Client: My target is a tetratricopeptide repeat protein from Nostoc sp., possibly a single domain of it: MKQKPDDVVAYVRLAKLLSDQNKTEAALALFQQALKIEPSVQIYTDLGMWLLDIQKPEEAIAAFQEALRLNPGHQNAAQAFNKLQHNSHDR

My starting binder is this nanobody: QVQLQESGGGLVQAGGSLRLSCAASGRTISTYNMGWFRKAPGKEREFVAAILRSGDRTYYADSVKGRFAFSRDNAKNTVYLQMNSLKPEDTAVYYCVAATEFPLLFSDESQWDYWGQGTQVTVSS

Structure prediction before any mutation:
Amino acid sequence: MKQKPDDVVAYVRLAKLLSDQNKTEAALALFQQALKIEPSVQIYTDLGMWLLDIQKPEEAIAAFQEALRLNPGHQNAAQAFNKLQHNSHDR
Amino acid sequence: QVQLQESGGGLVQAGGSLRLSCAASGRTISTYNMGWFRKAPGKEREFVAAILRSGDRTYYADSVKGRFAFSRDNAKNTVYLQMNSLKPEDTAVYYCVAATEFPLLFSDESQWDYWGQGTQVTVSS
Repeated sequence: MKQKPDDVVAYVRLAKLLSDQNKTEAALALFQQALKIEPSVQIYTDLGMWLLDIQKPEEAIAAFQEALRLNPGHQNAAQAFNKLQHNSHDR
Repeated sequence: QVQLQESGGGLVQAGGSLRLSCAASGRTISTYNMGWFRKAPGKEREFVAAILRSGDRTYYADSVKGRFAFSRDNAKNTVYLQMNSLKPEDTAVYYCVAATEFPLLFSDESQWDYWGQGTQVTVSS
């Protein structure tokens, strides 16, 4: 089966559904496959949101930072990154 | 293919400091996400720290946060783990690791493609 950009969005959607069923390892594999095909701002932002849902804030920070490196003006990633930076630091 | 060689391990008293080095060969470290894992006797290997190729930000396991500092020196093709305020619980073999792809879960060993041979750190009371 050939993989296309629209297939990547479907992989992320399926990963979120599998995660809702507590199939975290399967969800991880689909995110990893999506990023191999298209390492985009949207995929990294979606990854970050998913990592928050599974209580992995350090990994979520890393994913949002990667999204912001691809597009510094991406509002959802910037807002999430800033909120996590404030909450995760005890300076 | 990158080859990783750890050094700097040894015996240190509790409260002391030690700096681990990981020299890379075959490829430059700037193309890899780098990390450290450790294995204590009778325990599973656990994530310690990461530094991603796309930035200077470092990430730490809760057990070492505030005590360990991970750094990268691209000119020397080497990464360092500065370990301060060492505790007996930090006694382990420490492994330098590298990944070509973004490591989605730092603690997941399958995210890390290349592993060094390990260096022993022993913290005595």

How does it sit?

Consultant: The structures are predicted, and every verdict on binding is computed from them rather than measured. Numbering is sequential along each chain, not an antibody scheme.

In the binder's CDR3 loop, Leu104 nestles among target Leu28, Phe31, Gln32, Leu35 and Leu47, while Phe102, Leu105 and Phe106 cover a neighbouring surface that includes target Glu59 and Ala62. CDR2 lies along the target helix from Glu58 to Arg69, and the binder's framework Lys65 forms a salt bridge with target Glu58.

Client: Does changing binder Gly55 to Gln and Ser107 to Asn tend to improve or spoil binding?

Consultant: It tends to improve predicted binding. Gln55 rests against target Arg69, which glycine only grazed. Asn107 brushes target Glu59 and loses serine's faint contact with target Lys56. The added packing may explain the gain, though neither substitution is tested alone. This mutant becomes the reference, the best design so far, on which the next is built.

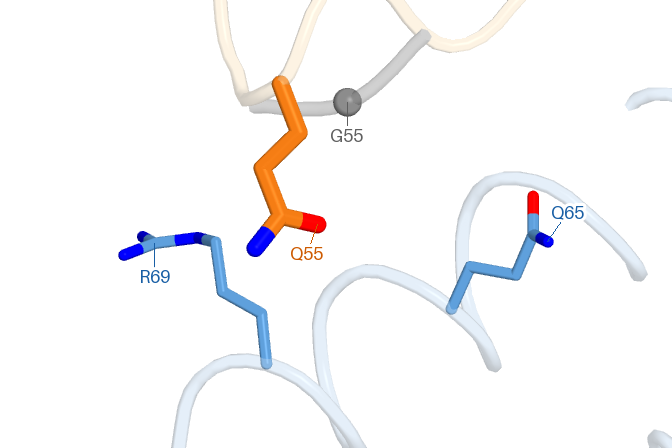
Gly55 to Gln near target Gln65 and Arg69, with the old residue gray, the new orange and the target's residues blue. Throughout, dashed lines are the polar contacts of just the one model drawn; the text follows the consensus of the predictions, so the two can differ.

Client: After Asp108 to Tyr, how well does it bind?

Consultant: Better than before, the prediction says. Aspartate hardly reached target Leu28, whereas tyrosine lies against both Leu28 and Glu25 of the target. A broad, uncharged ring plausibly suits this partly greasy, partly acidic patch. Tyr108 joins the reference.

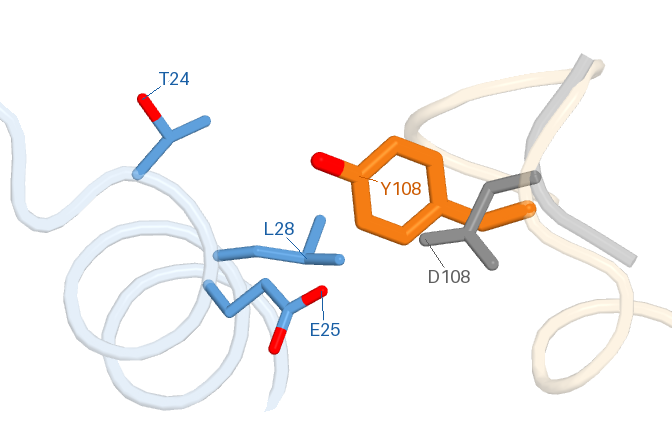
Asp108 to Tyr beside target Thr24, Glu25 and Leu28.

Client: Is the Leu104 to Pro mutant a stronger binder than the reference, or a weaker one?

Consultant: A far weaker one, as modelled. Leucine filled the hydrophobic patch around target Phe31, Leu35 and Leu47; with proline, no reliable placement emerges. Proline is shorter and constrains the backbone, so it may both vacate the patch and distort the loop.

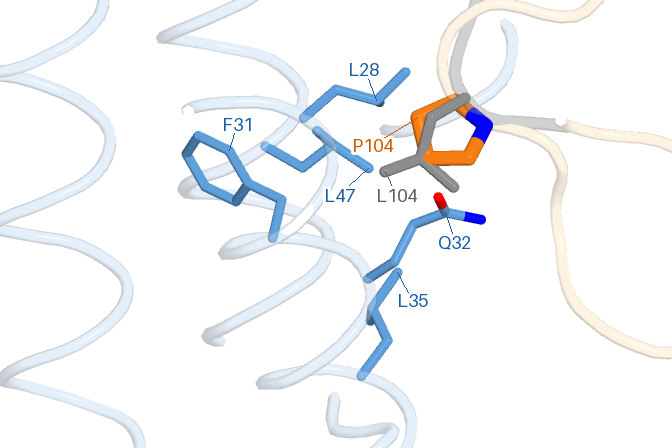
Leu104 to Pro with target Leu28, Phe31, Leu35 and Leu47.

Client: Will the target be bound less tightly after Leu104 to Tyr and Leu105 to Ala?

Consultant: Yes, far less tightly in the prediction, and the complex is again uncertain. Tyrosine may be too bulky for the Leu104 site, while alanine probably cannot match Leu105's reach to target Leu28, Leu51, Lys56 and Glu59. Either could be responsible, and both leucines stay.

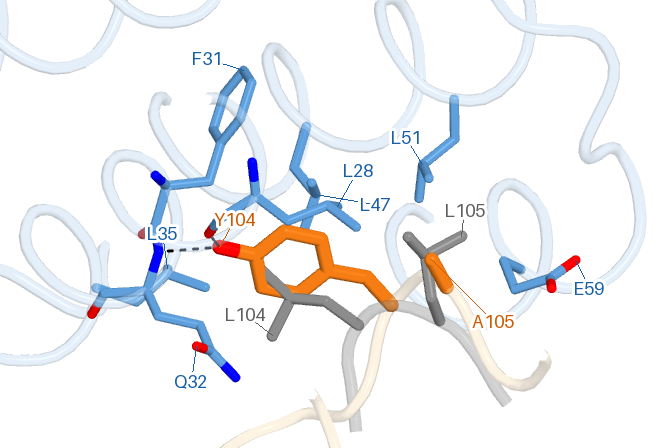
Leu104 to Tyr and Leu105 to Ala with target Leu28, Phe31, Leu51 and Glu59.

Client: Do Arg53 to Ser and Asn107 to Ser improve or spoil binding?

Consultant: They are predicted to improve it. Asn107 only brushed target Glu59; serine hydrogen-bonds to target Lys56 and Glu59 and adds a backbone bond to the latter. The starting serine lacked these bonds, so its surroundings seem to matter. Position 53 has no stable target contact either way, but could act indirectly. Both substitutions enter the reference.

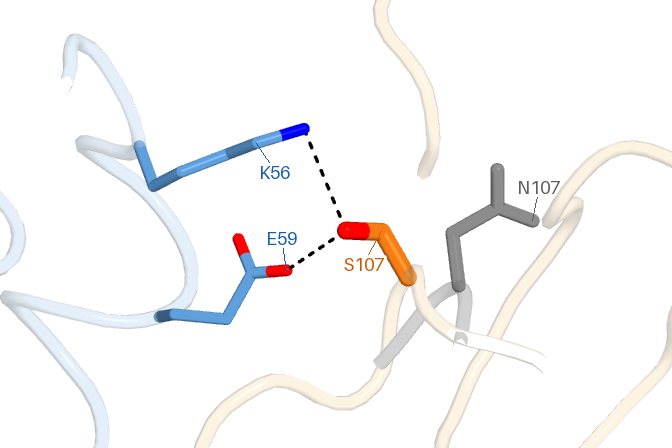
Asn107 to Ser beside target Lys56 and Glu59.

Client: How well does it bind after Thr58 to Asn and Ser107 to Tyr?

Consultant: Less well, by the prediction. Tyr107 leans on target Glu59 and keeps the backbone bond, but loses serine's side-chain bonds to target Lys56 and Glu59. Neither residue at binder position 58 engages the target, so those lost bonds are the likelier cause. The reference stands.

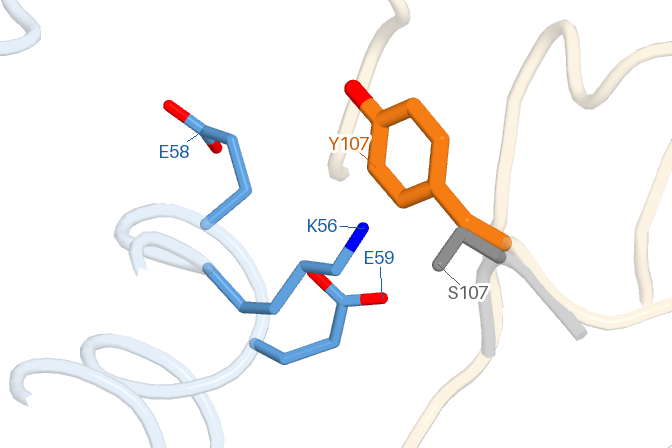
Ser107 to Tyr with target Lys56, Glu58 and Glu59.

Client: Which better describes Ser54 to Tyr: stronger than the reference, or weaker?

Consultant: Weaker, as computed. Tyrosine still meets target Arg69 but gives up serine's hydrogen bond to target Glu66. Next door, binder Gln55 loses its hold on target Ala62, Gln65 and Glu66, suggesting that the ring disrupts a close polar fit. Ser54 stays.

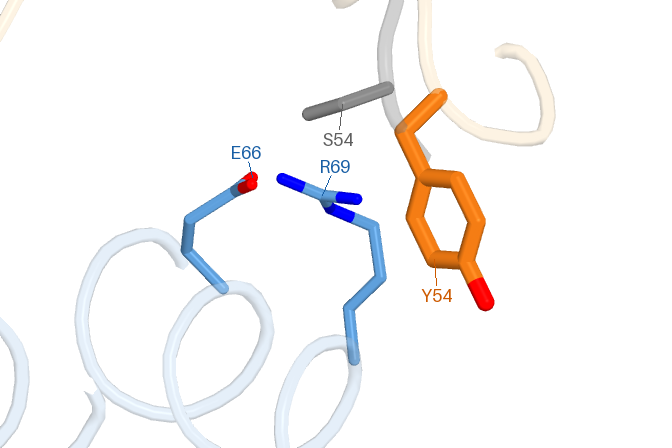
Ser54 to Tyr beside target Glu66 and Arg69.

Client: Will Tyr108 to Glu with Glu109 to Thr loosen binding?

Consultant: Yes, that is the expectation. The ring lay against target Thr24 and Glu25. Glu108 touches target Leu28 but brings a negative charge near target Glu25, probably causing repulsion, and binder Ser107 loses its hydrogen bonds. Position 109 makes no lasting contact in either form. Neither substitution is kept.

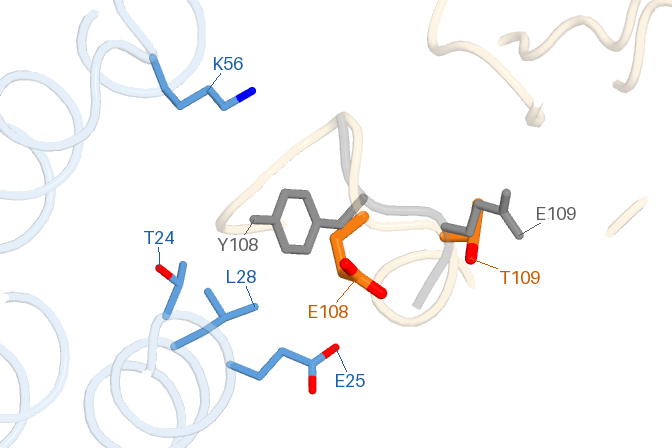
Tyr108 to Glu and Glu109 to Thr near target Thr24, Glu25 and Leu28.

Client: Could you tell me whether Glu101 to Ile with Ser110 to Lys improves or spoils binding?

Consultant: It spoils modelled binding. Ile101 trades a glancing contact with target Lys36 for packing against target Gln32, while Lys110 loses serine's light touch on target Glu25. Binder Ser107's hydrogen bonds disappear too, which may outweigh the new packing. The reference is unchanged.

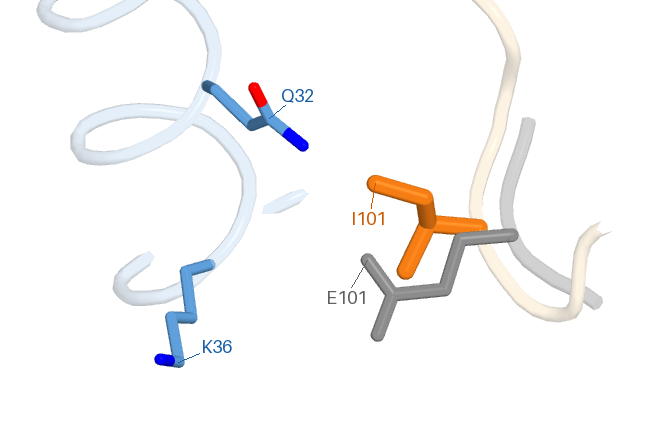
Glu101 to Ile near target Gln32 and Lys36.

Client: After Ala99 to Ser, how well does it bind?

Consultant: It is expected to bind about as well as before. Neither side chain makes steady contact with the target, so the added hydroxyl apparently has little to offer. The reference keeps alanine.

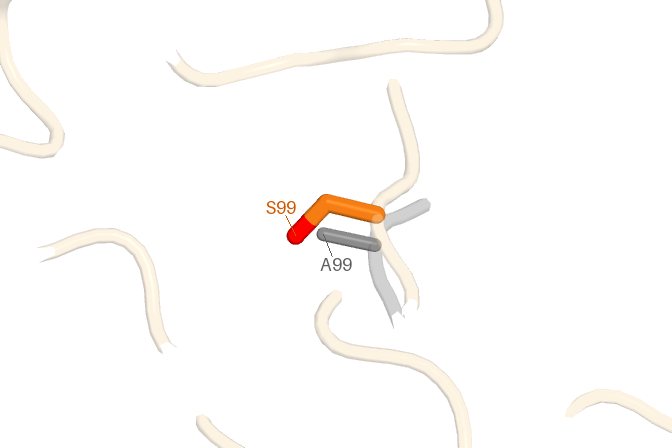
Ala99 to Ser, with no target residue close enough to draw.

Client: Is the Phe106 to Glu mutant stronger or weaker?

Consultant: Far weaker in the prediction, with no dependable bound arrangement. Phenylalanine lay against target Glu58 and Glu59. A ring can cover the carbon stems of glutamates, whereas another glutamate would probably repel their charged tips. Phe106 remains.

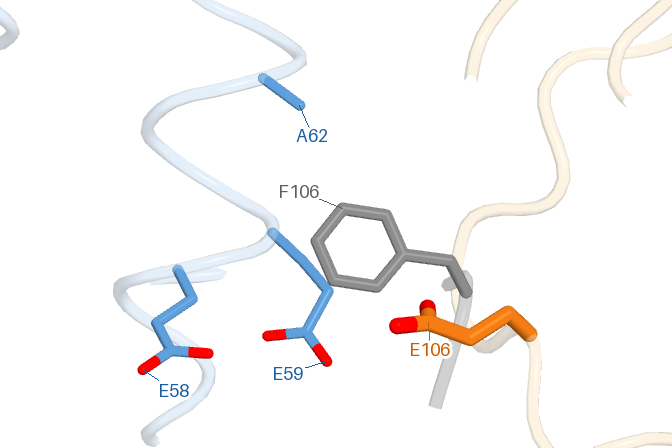
Phe106 to Glu with target Glu58, Glu59 and Ala62.

Client: Is the target held less tightly after Arg57 to His and Phe106 to Met?

Consultant: Yes, much less tightly, as modelled. Arg57 touched target Ile61 and hydrogen-bonded to target Gln85; the shorter histidine meets target Gln65 instead. Met106 keeps contact with target Glu59 but not Glu58, and binder Gln55 loses its bonds. Both substitutions may contribute, and neither is retained.

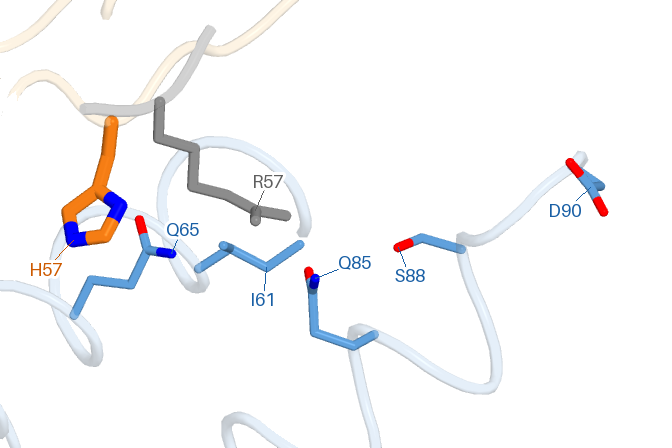
Arg57 to His near target Ile61, Gln65 and Gln85.

Client: Do Tyr59 to Thr and Phe106 to Asn tend to improve binding or spoil it?

Consultant: They spoil predicted binding badly. Tyr59 covered target Glu58, Ile61 and Ala62, and Phe106 covered target Glu58 and Glu59. Their smaller replacements each skim just one glutamate, and binder Ser107's bonds vanish. This helix seems to need broad side chains against it, so both rings stay.

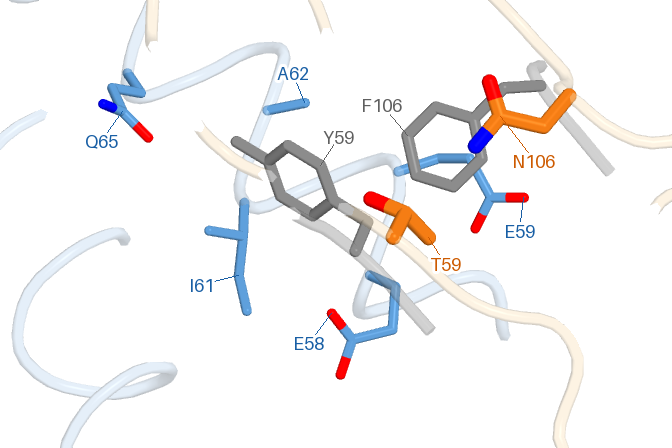
Tyr59 to Thr and Phe106 to Asn with target Glu58, Glu59, Ile61 and Ala62.

Client: How well does it bind with Phe102 to Leu and Leu105 to Gln?

Consultant: Far less well, according to the prediction. Phe102 rested on target Ala62 and Glu66, and Leu105 on target Leu28, Lys56 and Glu59. The mutant has no trustworthy placement, so its contacts are unknown. Shrinking one hydrophobic side chain and making the other polar plausibly undermines the loop's packing. Both substitutions are dropped.

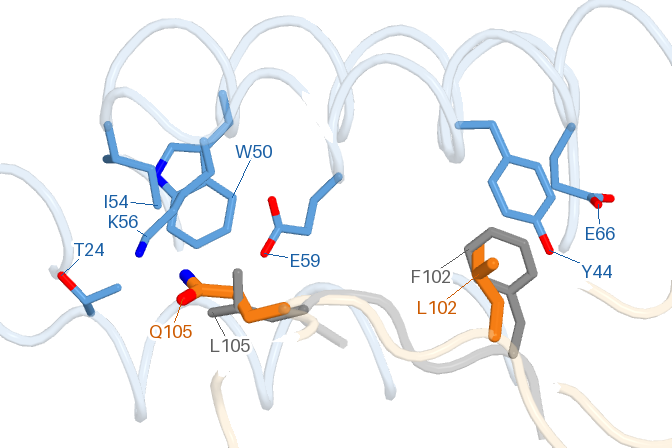
Phe102 to Leu and Leu105 to Gln near target Tyr44, Lys56, Glu59 and Glu66.

Client: Does Thr100 to Leu give a stronger binder or a weaker one?

Consultant: Neither; computed binding is about equivalent. Neither residue settles against the target, and although binder Arg57 slips off target Ile61, there is no evident cost. Thr100 stays.

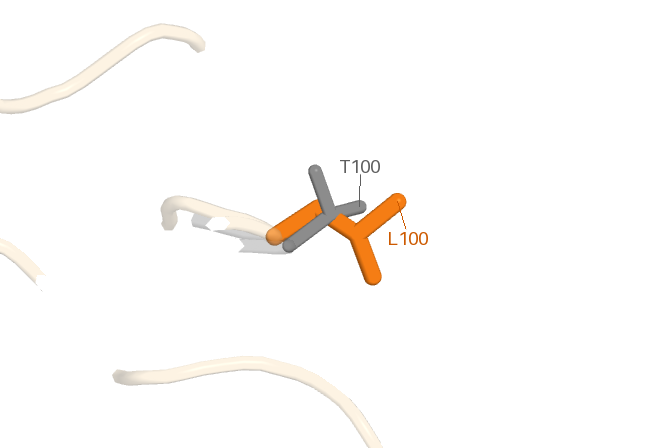
Thr100 to Leu, with no target residue near enough to show.

Client: Will the target be bound less tightly after Ser54 to Gly and Tyr108 to Asp?

Consultant: Yes, the predicted loss is large. Glycine gives up serine's contacts with target Glu66 and Arg69, and binder Gln55's bonds go too. Asp108 scarcely reaches target Leu28, where tyrosine covered target Thr24 and Glu25. Weakening two separate patches may explain the size of the drop. The reference holds.

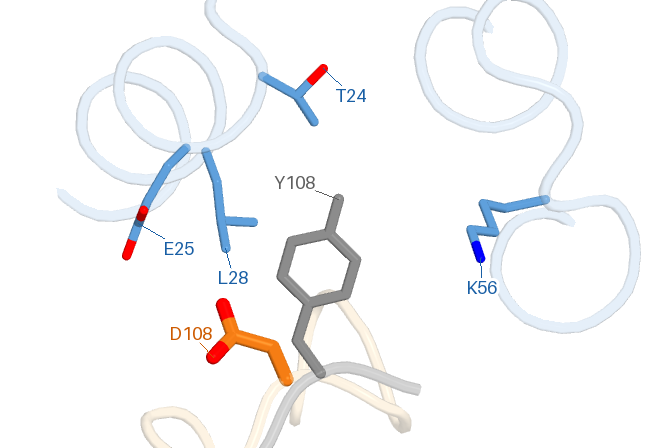
Tyr108 to Asp beside target Thr24, Glu25 and Leu28.

Client: Does Phe106 to Ala with Ser107 to Trp improve or spoil binding?

Consultant: It is expected to spoil it severely, and no convincing complex emerges. Alanine removes the ring that lay on target Glu58 and Glu59, while bulky tryptophan lacks the hydroxyl that bonded to target Lys56 and Glu59. Their effects cannot be separated, and neither is carried forward.

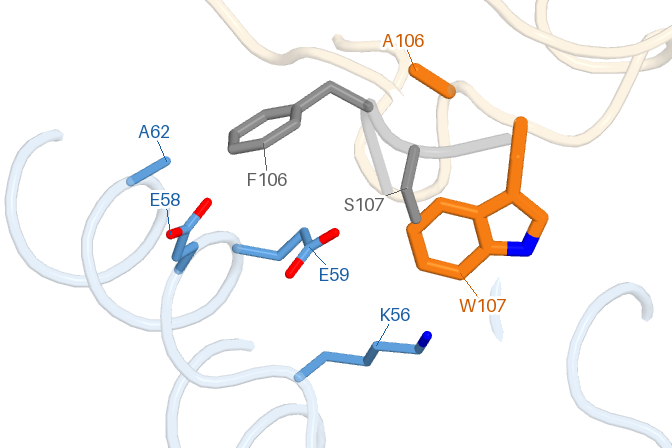
Phe106 to Ala and Ser107 to Trp with target Lys56, Glu58 and Glu59.

Client: After Tyr59 to Phe and Phe106 to Tyr, how well does it bind?

Consultant: Less well than the reference, as modelled. Phe59 keeps target Ile61 and Ala62 but loses target Glu58. Tyr106 also leaves that glutamate, lying on target Glu59 and Ala62 with a backbone bond to Glu59. Binder Gln55 loses its bonds, so even relocating a hydroxyl may shift the fit. Neither substitution is kept.

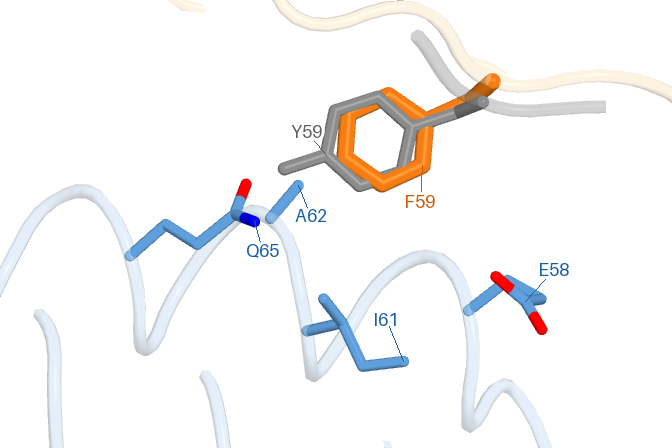
Tyr59 to Phe near target Glu58, Ile61, Ala62 and Gln65.

Client: Which design comes out best overall?

Consultant: The one carrying Arg53 to Ser, Gly55 to Gln and Asp108 to Tyr, with position 107 back at serine. It is predicted to bind far better than the start, with moderate confidence in its interface. Its sequence is: QVQLQESGGGLVQAGGSLRLSCAASGRTISTYNMGWFRKAPGKEREFVAAILSSQDRTYYADSVKGRFAFSRDNAKNTVYLQMNSLKPEDTAVYYCVAATEFPLLFSYESQWDYWGQGTQVTVSS

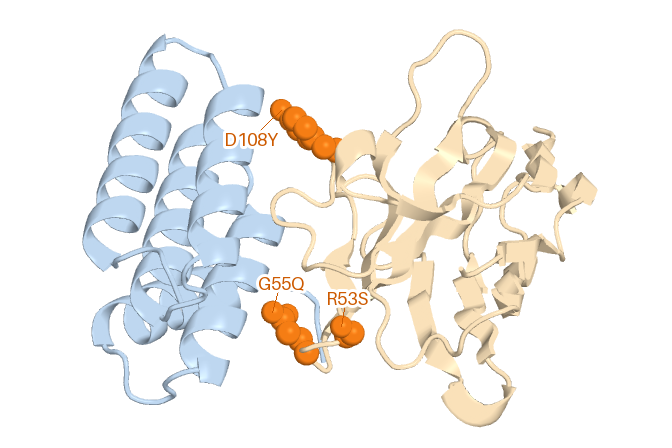
The final complex, with the target pale blue, the binder pale orange and side chains that differ from the start as orange spheres.

Client: So what does this target want from a binder?

Consultant: The predictions favor a hydrophobic CDR3 centre: Leu104 in the patch around target Phe31, with Phe102, Leu105 and Phe106 alongside. The evidence is most direct for 104 and 106, which were each changed alone. They also favor tyrosine over an acidic residue at 108, near target Glu25.

Around that centre, they favor well-fitted polar groups: small Ser54 and longer Gln55 bonding to target Glu66, and Ser107 to target Lys56 and Glu59. Binder Tyr59 supplies a ring against the target helix and Arg57 a long reach to target Gln85, though both were changed only in pairs. Binder positions 99 and 100 tolerate the substitutions tried.

They disfavor negative charge at 106 or 108, proline at 104, bulky rings at 54 or 107, and trading the large packing residues for smaller or more polar ones.